# Substitutions in a nanobody against a FlgD/Vpr Ig-like domain

The target is a FlgD/Vpr Ig-like domain-containing protein from Bacteroides sp. SM23_62.

Target sequence: MVPNEFELGQNYPNPFNPTTHIQYAIARTADVSLSIFDLMGREIKTLVSDKKSQGSYTAIWDGTDNTGQKVASGIYFYRLKSDGITLTKRMVLLR

Starting nanobody, numbered sequentially along the chain: EVQLVESGGGLVQPGGSLRLSCAASGYTGSILYMGWYRQAPGKGREFVAAILGGGITLYADSVKGRFTISRDNSKNTVYLQMNSLRAEDTAVYYCAADLEGDTPIVYWGQGTQVTVSS

Predicted complex (target, then binder):
Amino acid sequence: MVPNEFELGQNYPNPFNPTTHIQYAIARTADVSLSIFDLMGREIKTLVSDKKSQGSYTAIWDGTDNTGQKVASGIYFYRLKSDGITLTKRMVLLR
Amino acid sequence: EVQLVESGGGLVQPGGSLRLSCAASGYTGSILYMGWYRQAPGKGREFVAAILGGGITLYADSVKGRFTISRDNSKNTVYLQMNSLRAEDTAVYYCAADLEGDTPIVYWGQGTQVTVSS
Repeated sequence: MVPNEFELGQNYPNPFNPTTHIQYAIARTADVSLSIFDLMGREIKTLVSDKKSQGSYTAIWDGTDNTGQKVASGIYFYRLKSDGITLTKRMVLLR
Repeated sequence: EVQLVESGGGLVQPGGSLRLSCAASGYTGSILYMGWYRQAPGKGREFVAAILGGGITLYADSVKGRFTISRDNSKNTVYLQMNSLRAEDTAVYYCAADLEGDTPIVYWGQGTQVTVSS
């Protein structure tokens, strides 16, 4: 079944160490941004920045920032932005 | 209005101990986590410890084995027991709380100063 709404799934596993999977759904072709933020709102990692067609997708985060350096244990959030829609969820990195 | 009130900071010698408290009030619903961040002069705010609604605790590597976070659910208060304090622990310590909801909303306290000096 193809998705008819933009969706952002809870990461699994959660808590995670150091790798987690994030499922998301795109309801129609659009530019998609999926990024990781710390609780201060600083962008840690860009996982997806691409035009995506309708479908279901999985992104993987390995607990590193954009320079490839490991980030500390803590609470992070991830945000999907596409087609004027913003969806945000929390995740827990437990080293 | 949600309020987080920190207390317990102060001046202590290296190797000493302090116990910080953070009381939360003015909210409805559930707190998903409460925790502590710190900011040393000239540095960014960094994670110290947190306790989730289910009781899971998290610690930064730099404080593991020295700091213990705990929660008194009857008072919506979290505590940070800081033992074996070092000069590098000197910072303003901020309480943070993340409330239940689809969008993360993080509330911060005003901070309490911890100074570790001879």

All structures and binding changes here come from a model's predictions of each variant's interface, not from measurements.

## 1. Gly29Ser and Pro104Ser

The sequence containing Gly29Ser in CDR1 and Pro104Ser in CDR3 is predicted to bind more loosely than the reference, meaning the best design so far, here the starting nanobody. Neither is placed reliably on the target, so contacts cannot explain the difference.

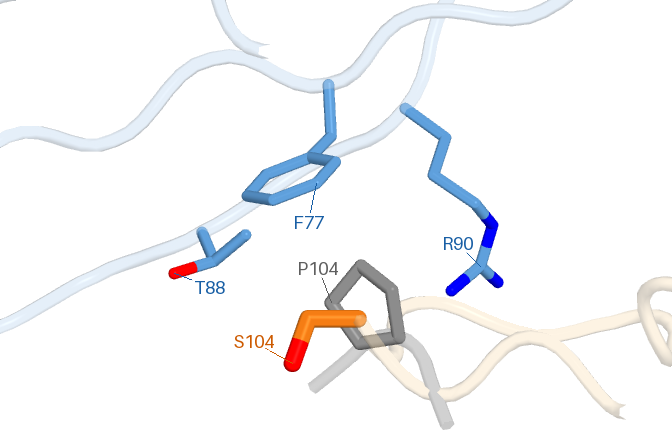
Pro104Ser with target Phe77, Thr88 and Arg90, showing the old side chain in gray, the new in orange and target residues in blue. The close-ups each come from a single predicted structure, whose polar contacts are dashed; the description keeps to bonds found in a majority of the models.

## 2. Gly54Asn and Glu100Gly

Variant Gly54Asn/Glu100Gly has higher predicted affinity and becomes the reference. A defined binding mode emerges, in which CDR3's Gly100 grazes target Arg90 and CDR2's Asn54 makes no lasting contact. Losing the glutamate side chain may let CDR3 approach more closely, though the two effects cannot be separated.

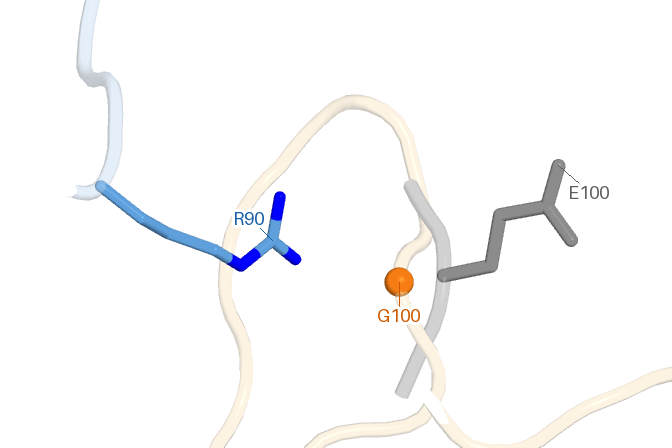
Glu100Gly with target Arg90.

## 3. Leu58Phe

For Leu58Phe, the model expects binding to fall. In the reference, CDR2's Leu58 rests against target Gly74, Val92 and Leu94. Phenylalanine is also hydrophobic, yet the placement becomes uncertain, perhaps because its rigid ring needs more room.

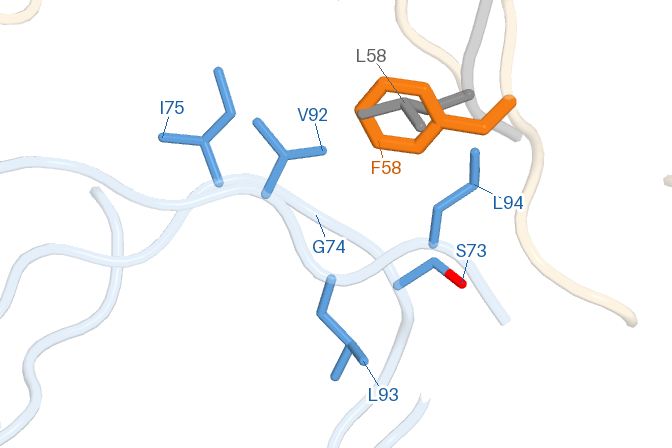
Leu58Phe with target residues including Gly74, Val92 and Leu94.

## 4. Leu58Phe and Asp98Glu

The sequence containing Leu58Phe and Asp98Glu is predicted to bind much more loosely, with no dependable orientation. CDR3's Asp98 forms a salt bridge with target Arg90 in the reference. Glutamate keeps the charge but extends it by one carbon, which may compound the crowding suspected at position 58.

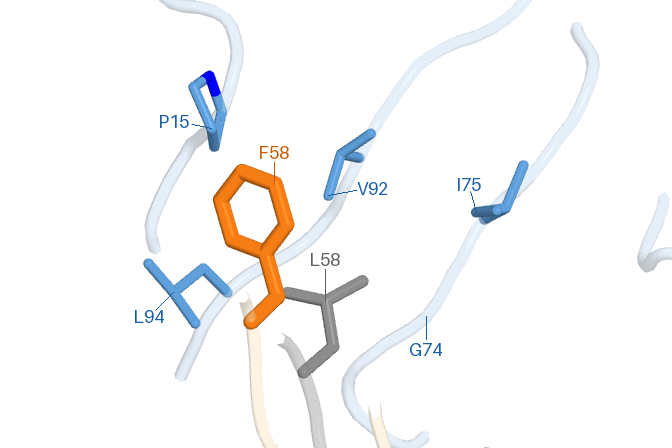
Leu58Phe with target Pro15, Gly74, Ile75, Val92 and Leu94.

## 5. Thr57Leu and Pro104Ser

Variant Thr57Leu/Pro104Ser has far lower predicted affinity and cannot be placed reliably. In the reference, CDR2's Thr57 only brushes target Leu94, whereas Pro104 lies against target Phe77, Thr88 and Arg90. Serine gives up proline's nonpolar ring and backbone rigidity, a plausible but unisolated cause.

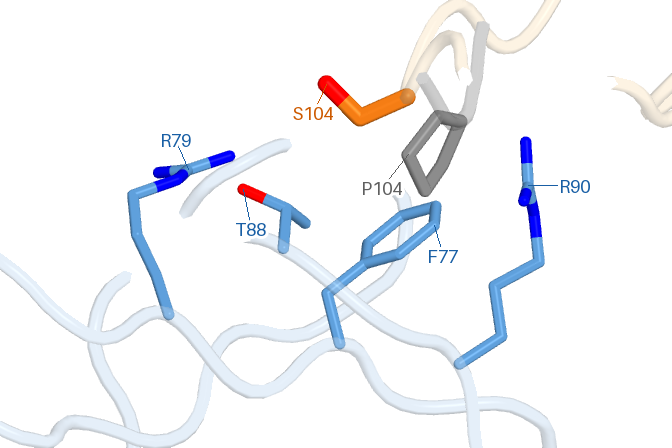
Pro104Ser with target Phe77, Arg79, Thr88 and Arg90.

## 6. Ala50Arg and Leu58Gly

For Ala50Arg with Leu58Gly, both in CDR2, the model expects binding to fall sharply, and the binding mode becomes uncertain. Arginine puts a long, charged chain where alanine just reaches target Ile75, while glycine removes the leucine lying against target Gly74, Val92 and Leu94. This pair alone cannot show which matters.

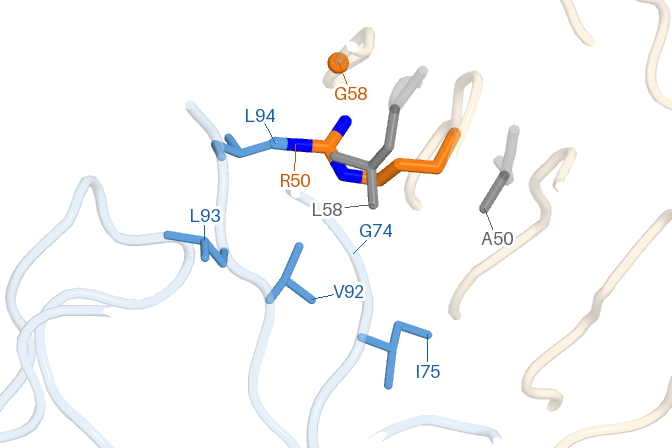
Ala50Arg and Leu58Gly with target residues including Gly74, Ile75, Val92 and Leu94.

## 7. Leu32Tyr

The sequence containing Leu32Tyr is predicted to bind more tightly and becomes the reference. Both side chains at this CDR1 position press against target Arg90. The gain may come from the aromatic ring, which offers arginine a broader, flatter surface than leucine does.

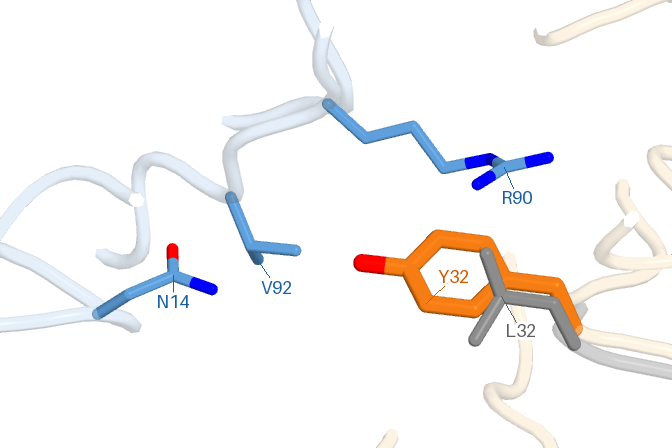
Leu32Tyr with target Asn14, Arg90 and Val92.

## 8. Gly53Ser

Variant Gly53Ser has similar predicted affinity, so the reference stays. Neither residue at this CDR2 position touches the target consistently, which probably leaves the added hydroxyl little to contribute.

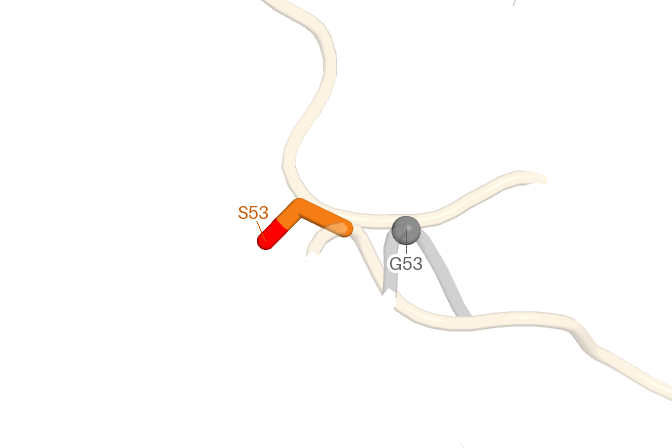
Gly53Ser, with no target residue close enough to be drawn.

## 9. Tyr32Asn and Asp98Phe

For Tyr32Asn with Asp98Phe, the model expects binding to fall steeply and finds no trustworthy placement. Target Arg90 loses two partners at once: the ring at binder position 32 and the negative charge at 98. Either loss could account for the result.

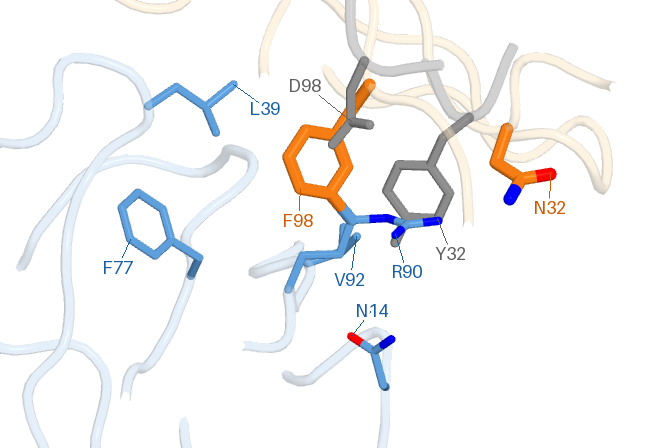
Asp98Phe and Tyr32Asn with target residues including Asn14, Phe77 and Arg90.

## 10. Gly100Gln and Val106Gln

The sequence containing Gly100Gln and Val106Gln is predicted to bind much more loosely, without a well-defined position. Both substitutions lie in CDR3. One adds bulk beside target Arg90, and the other puts a polar amide where valine meets hydrophobic target Leu39 and Phe77. Both are plausible liabilities.

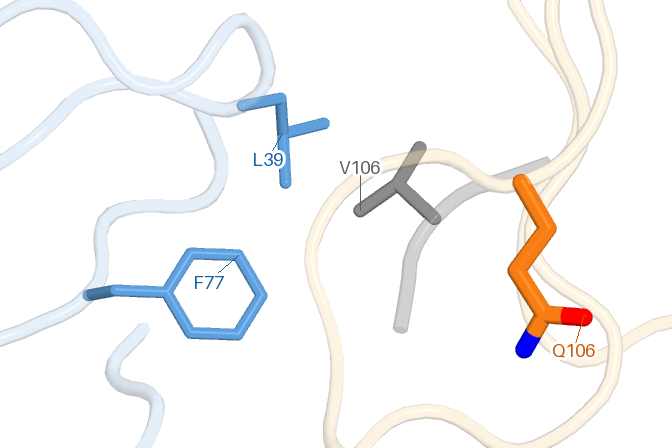
Val106Gln with target Leu39 and Phe77.

## 11. Asp98Glu and Asp102Glu

Variant Asp98Glu/Asp102Glu has lower predicted affinity. Glu98 keeps the packing and salt bridge with target Arg90. Further along CDR3, Asp102 skims target Thr88, and Glu102 skims Arg90 as well. With the contacts preserved, they do not explain the decline.

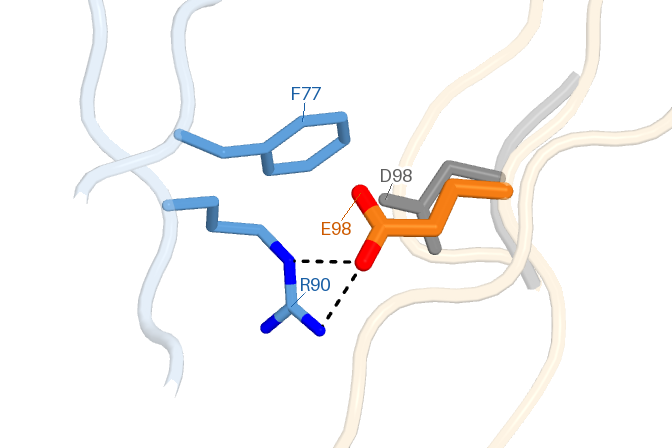
Asp98Glu with target Phe77 and Arg90.

## 12. Asp98Glu and Pro104Asp

For Asp98Glu with Pro104Asp, the model expects a large fall in binding, and the placement turns unreliable. Glu98 retained its salt bridge in the previous variant, so suspicion falls more on Asp104, which puts a charge where proline's ring meets target Phe77, Thr88 and Arg90.

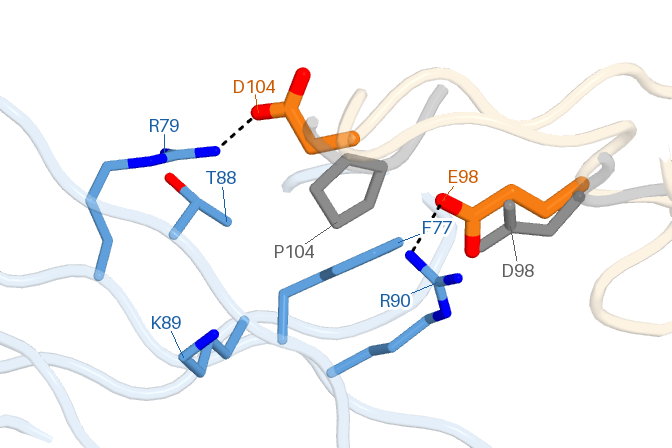
Pro104Asp and Asp98Glu with target residues including Phe77, Thr88 and Arg90.

## 13. Met34Ile and Leu58Gly

The sequence containing Met34Ile and Leu58Gly is predicted to bind much more tightly and becomes the reference. CDR1's position 34 makes no steady contact either way. Gly58 gives up leucine's packing against target Gly74 and Val92, keeping only a light touch on Leu94.

Elsewhere, binder Tyr32 gains a hydrogen bond to target Asn14 and packing against Val92. Binder Tyr33 trades target Leu39 for Gly74, and binder Arg45 leaves target Met40. Removing the leucine may let the nanobody settle differently, although Ile34 could also reshape CDR1. In hindsight, Ala50Arg is the likelier problem in variant 6.

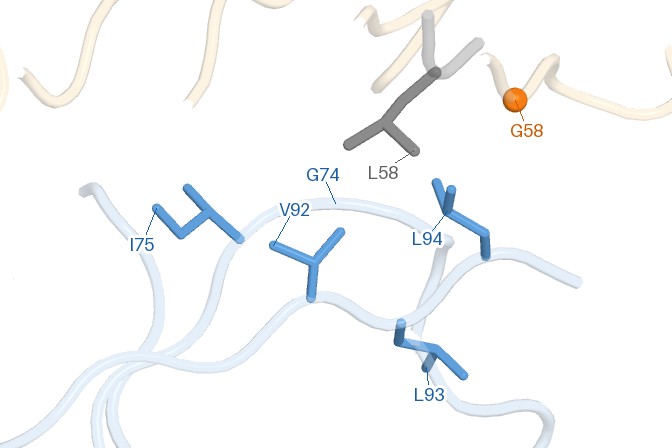
Leu58Gly with target residues including Gly74, Val92 and Leu94.

## 14. Tyr32Asp

Variant Tyr32Asp has far lower predicted affinity. Aspartate forms a salt bridge with target Arg90 but loses tyrosine's hydrogen bond to Asn14 and its packing against Ile75, Arg90 and Val92. Binder Tyr33 also loses its hydrogen bond to the backbone of target Ile75. The new charge pair apparently cannot replace a ring that serves several neighbors.

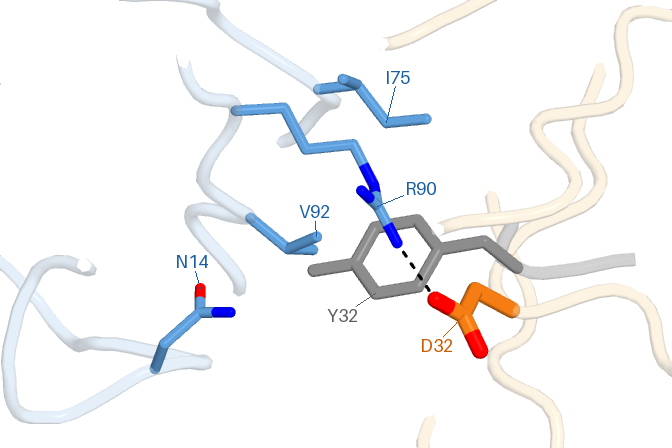
Tyr32Asp with target Asn14, Ile75, Arg90 and Val92.

## 15. Gly100Asp

For Gly100Asp, the model expects binding to drop sharply. The reference's Gly100 hydrogen-bonds through its backbone to target Arg90, whereas aspartate only grazes that residue. Binder Tyr32 loses its packing against target Ile75, and Tyr33 loses both target Gly74 and its bond to the Ile75 backbone.

New contacts from framework residues Tyr37, Phe47 and Lys64 do not compensate. A side chain at position 100 seems to shift the whole nanobody.

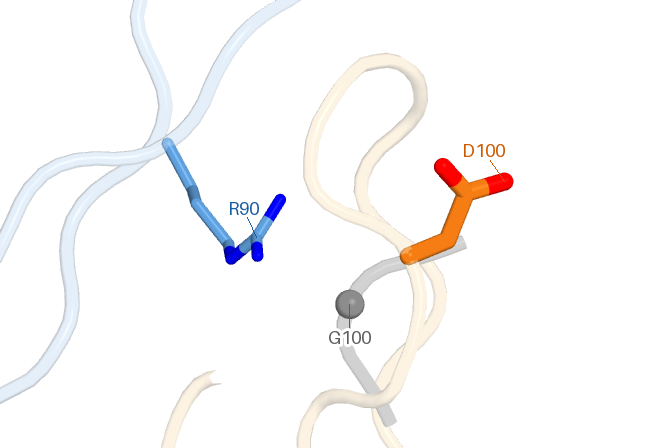
Gly100Asp with target Arg90.

## 16. Ile56Phe and Gly100Asp

The sequence containing Ile56Phe and Gly100Asp is predicted to bind much more loosely. CDR2's Phe56 rests on target Pro15, as isoleucine does. Asp100 now makes a salt bridge with target Arg90 in place of the backbone hydrogen bond, but binder Tyr33 again loses its bond to target Ile75. Gly100Asp is costly alone and probably explains much of this loss.

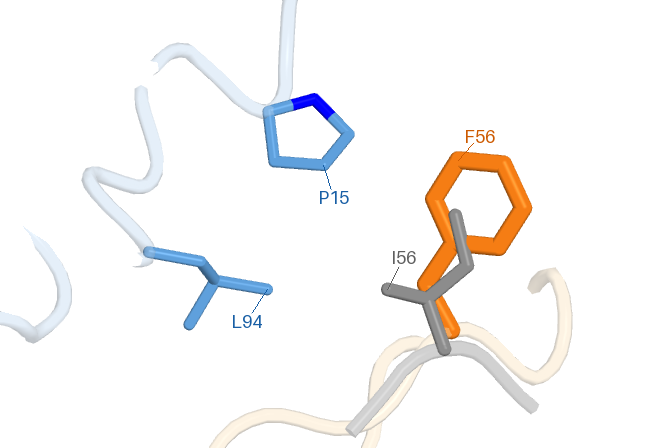
Ile56Phe with target Pro15 and Leu94.

## 17. Thr57Ile

Variant Thr57Ile has similar predicted affinity and is not carried forward. Both side chains only brush target Leu94, suggesting that this position is too peripheral for extra hydrophobicity to help.

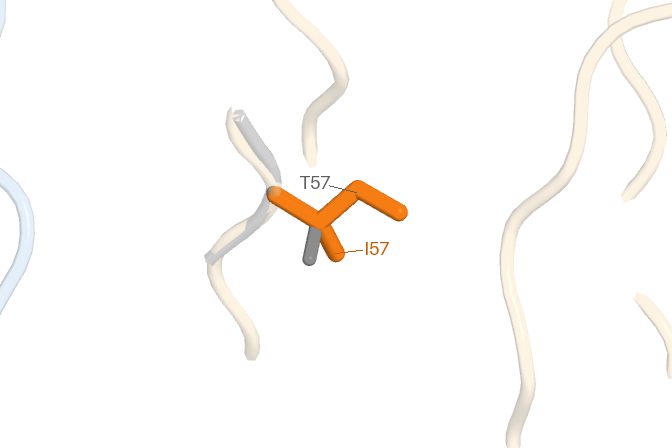
Thr57Ile, with no target residue close enough to be drawn.

## 18. Ile56Val and Asp98Glu

For Ile56Val with Asp98Glu, the model expects binding to hold, and the reference stays. The shorter Val56 loses target Pro15 and just reaches Leu94. Glu98 keeps the salt bridge and the packing against target Ile75 and Arg90, and adds Phe77. The two changes may each be neutral or may offset one another.

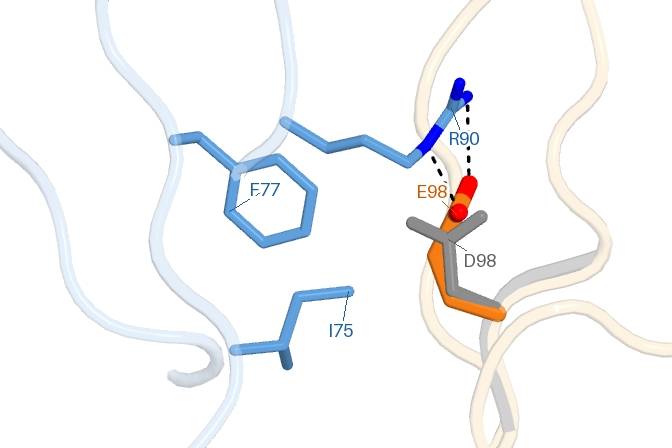
Asp98Glu with target Ile75, Phe77 and Arg90.

## The resulting design and what the predictions favor

The best design is variant 13, carrying Leu32Tyr, Met34Ile, Gly54Asn, Leu58Gly and Glu100Gly. It has a confidently modelled interface and far stronger predicted binding than the start.

Final sequence: EVQLVESGGGLVQPGGSLRLSCAASGYTGSIYYIGWYRQAPGKGREFVAAILGNGITGYADSVKGRFTISRDNSKNTVYLQMNSLRAEDTAVYYCAADLGGDTPIVYWGQGTQVTVSS

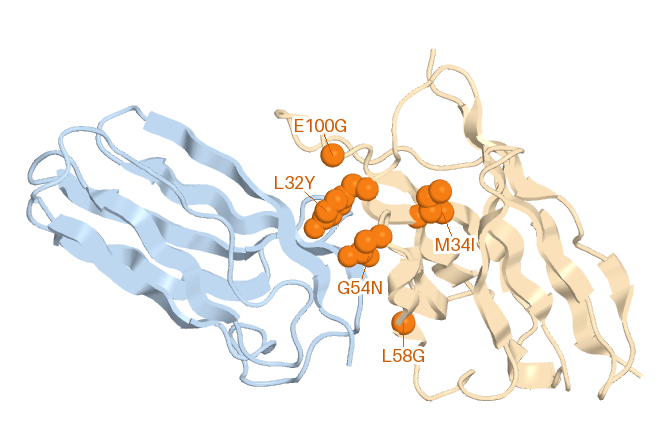
The whole final complex, with the target in pale blue, the binder in pale orange and side chains that differ from the start as orange spheres.

The predictions favor a binder that surrounds target Arg90 with an aromatic ring at position 32, an acid at 98 and backbone hydrogen bonds from Gly100 and Gly101. Aspartate serves at 98, with glutamate tolerated in one combination. Binder Tyr32 also bonds to target Asn14, and together with Tyr33 it covers the strand residues Gly74, Ile75 and Val92.

Around this center, the predictions favor nonpolar contacts: binder Pro104 and Val106 on target Phe77, binder Tyr37, Val106 and Trp108 on target Leu39, and binder Leu52 and Ile56 on target Pro15. Framework Phe47 covers target Ser73 and Gly74. Glycine suits binder position 58, at least alongside Ile34.

They disfavor phenylalanine at binder position 58 and side chains at 100. On evidence from paired substitutions only, they also disfavor arginine at 50 and polar residues at 104 or 106. Above all, they argue against adding a salt bridge to target Arg90 at the expense of the tyrosine ring or the backbone hydrogen bond.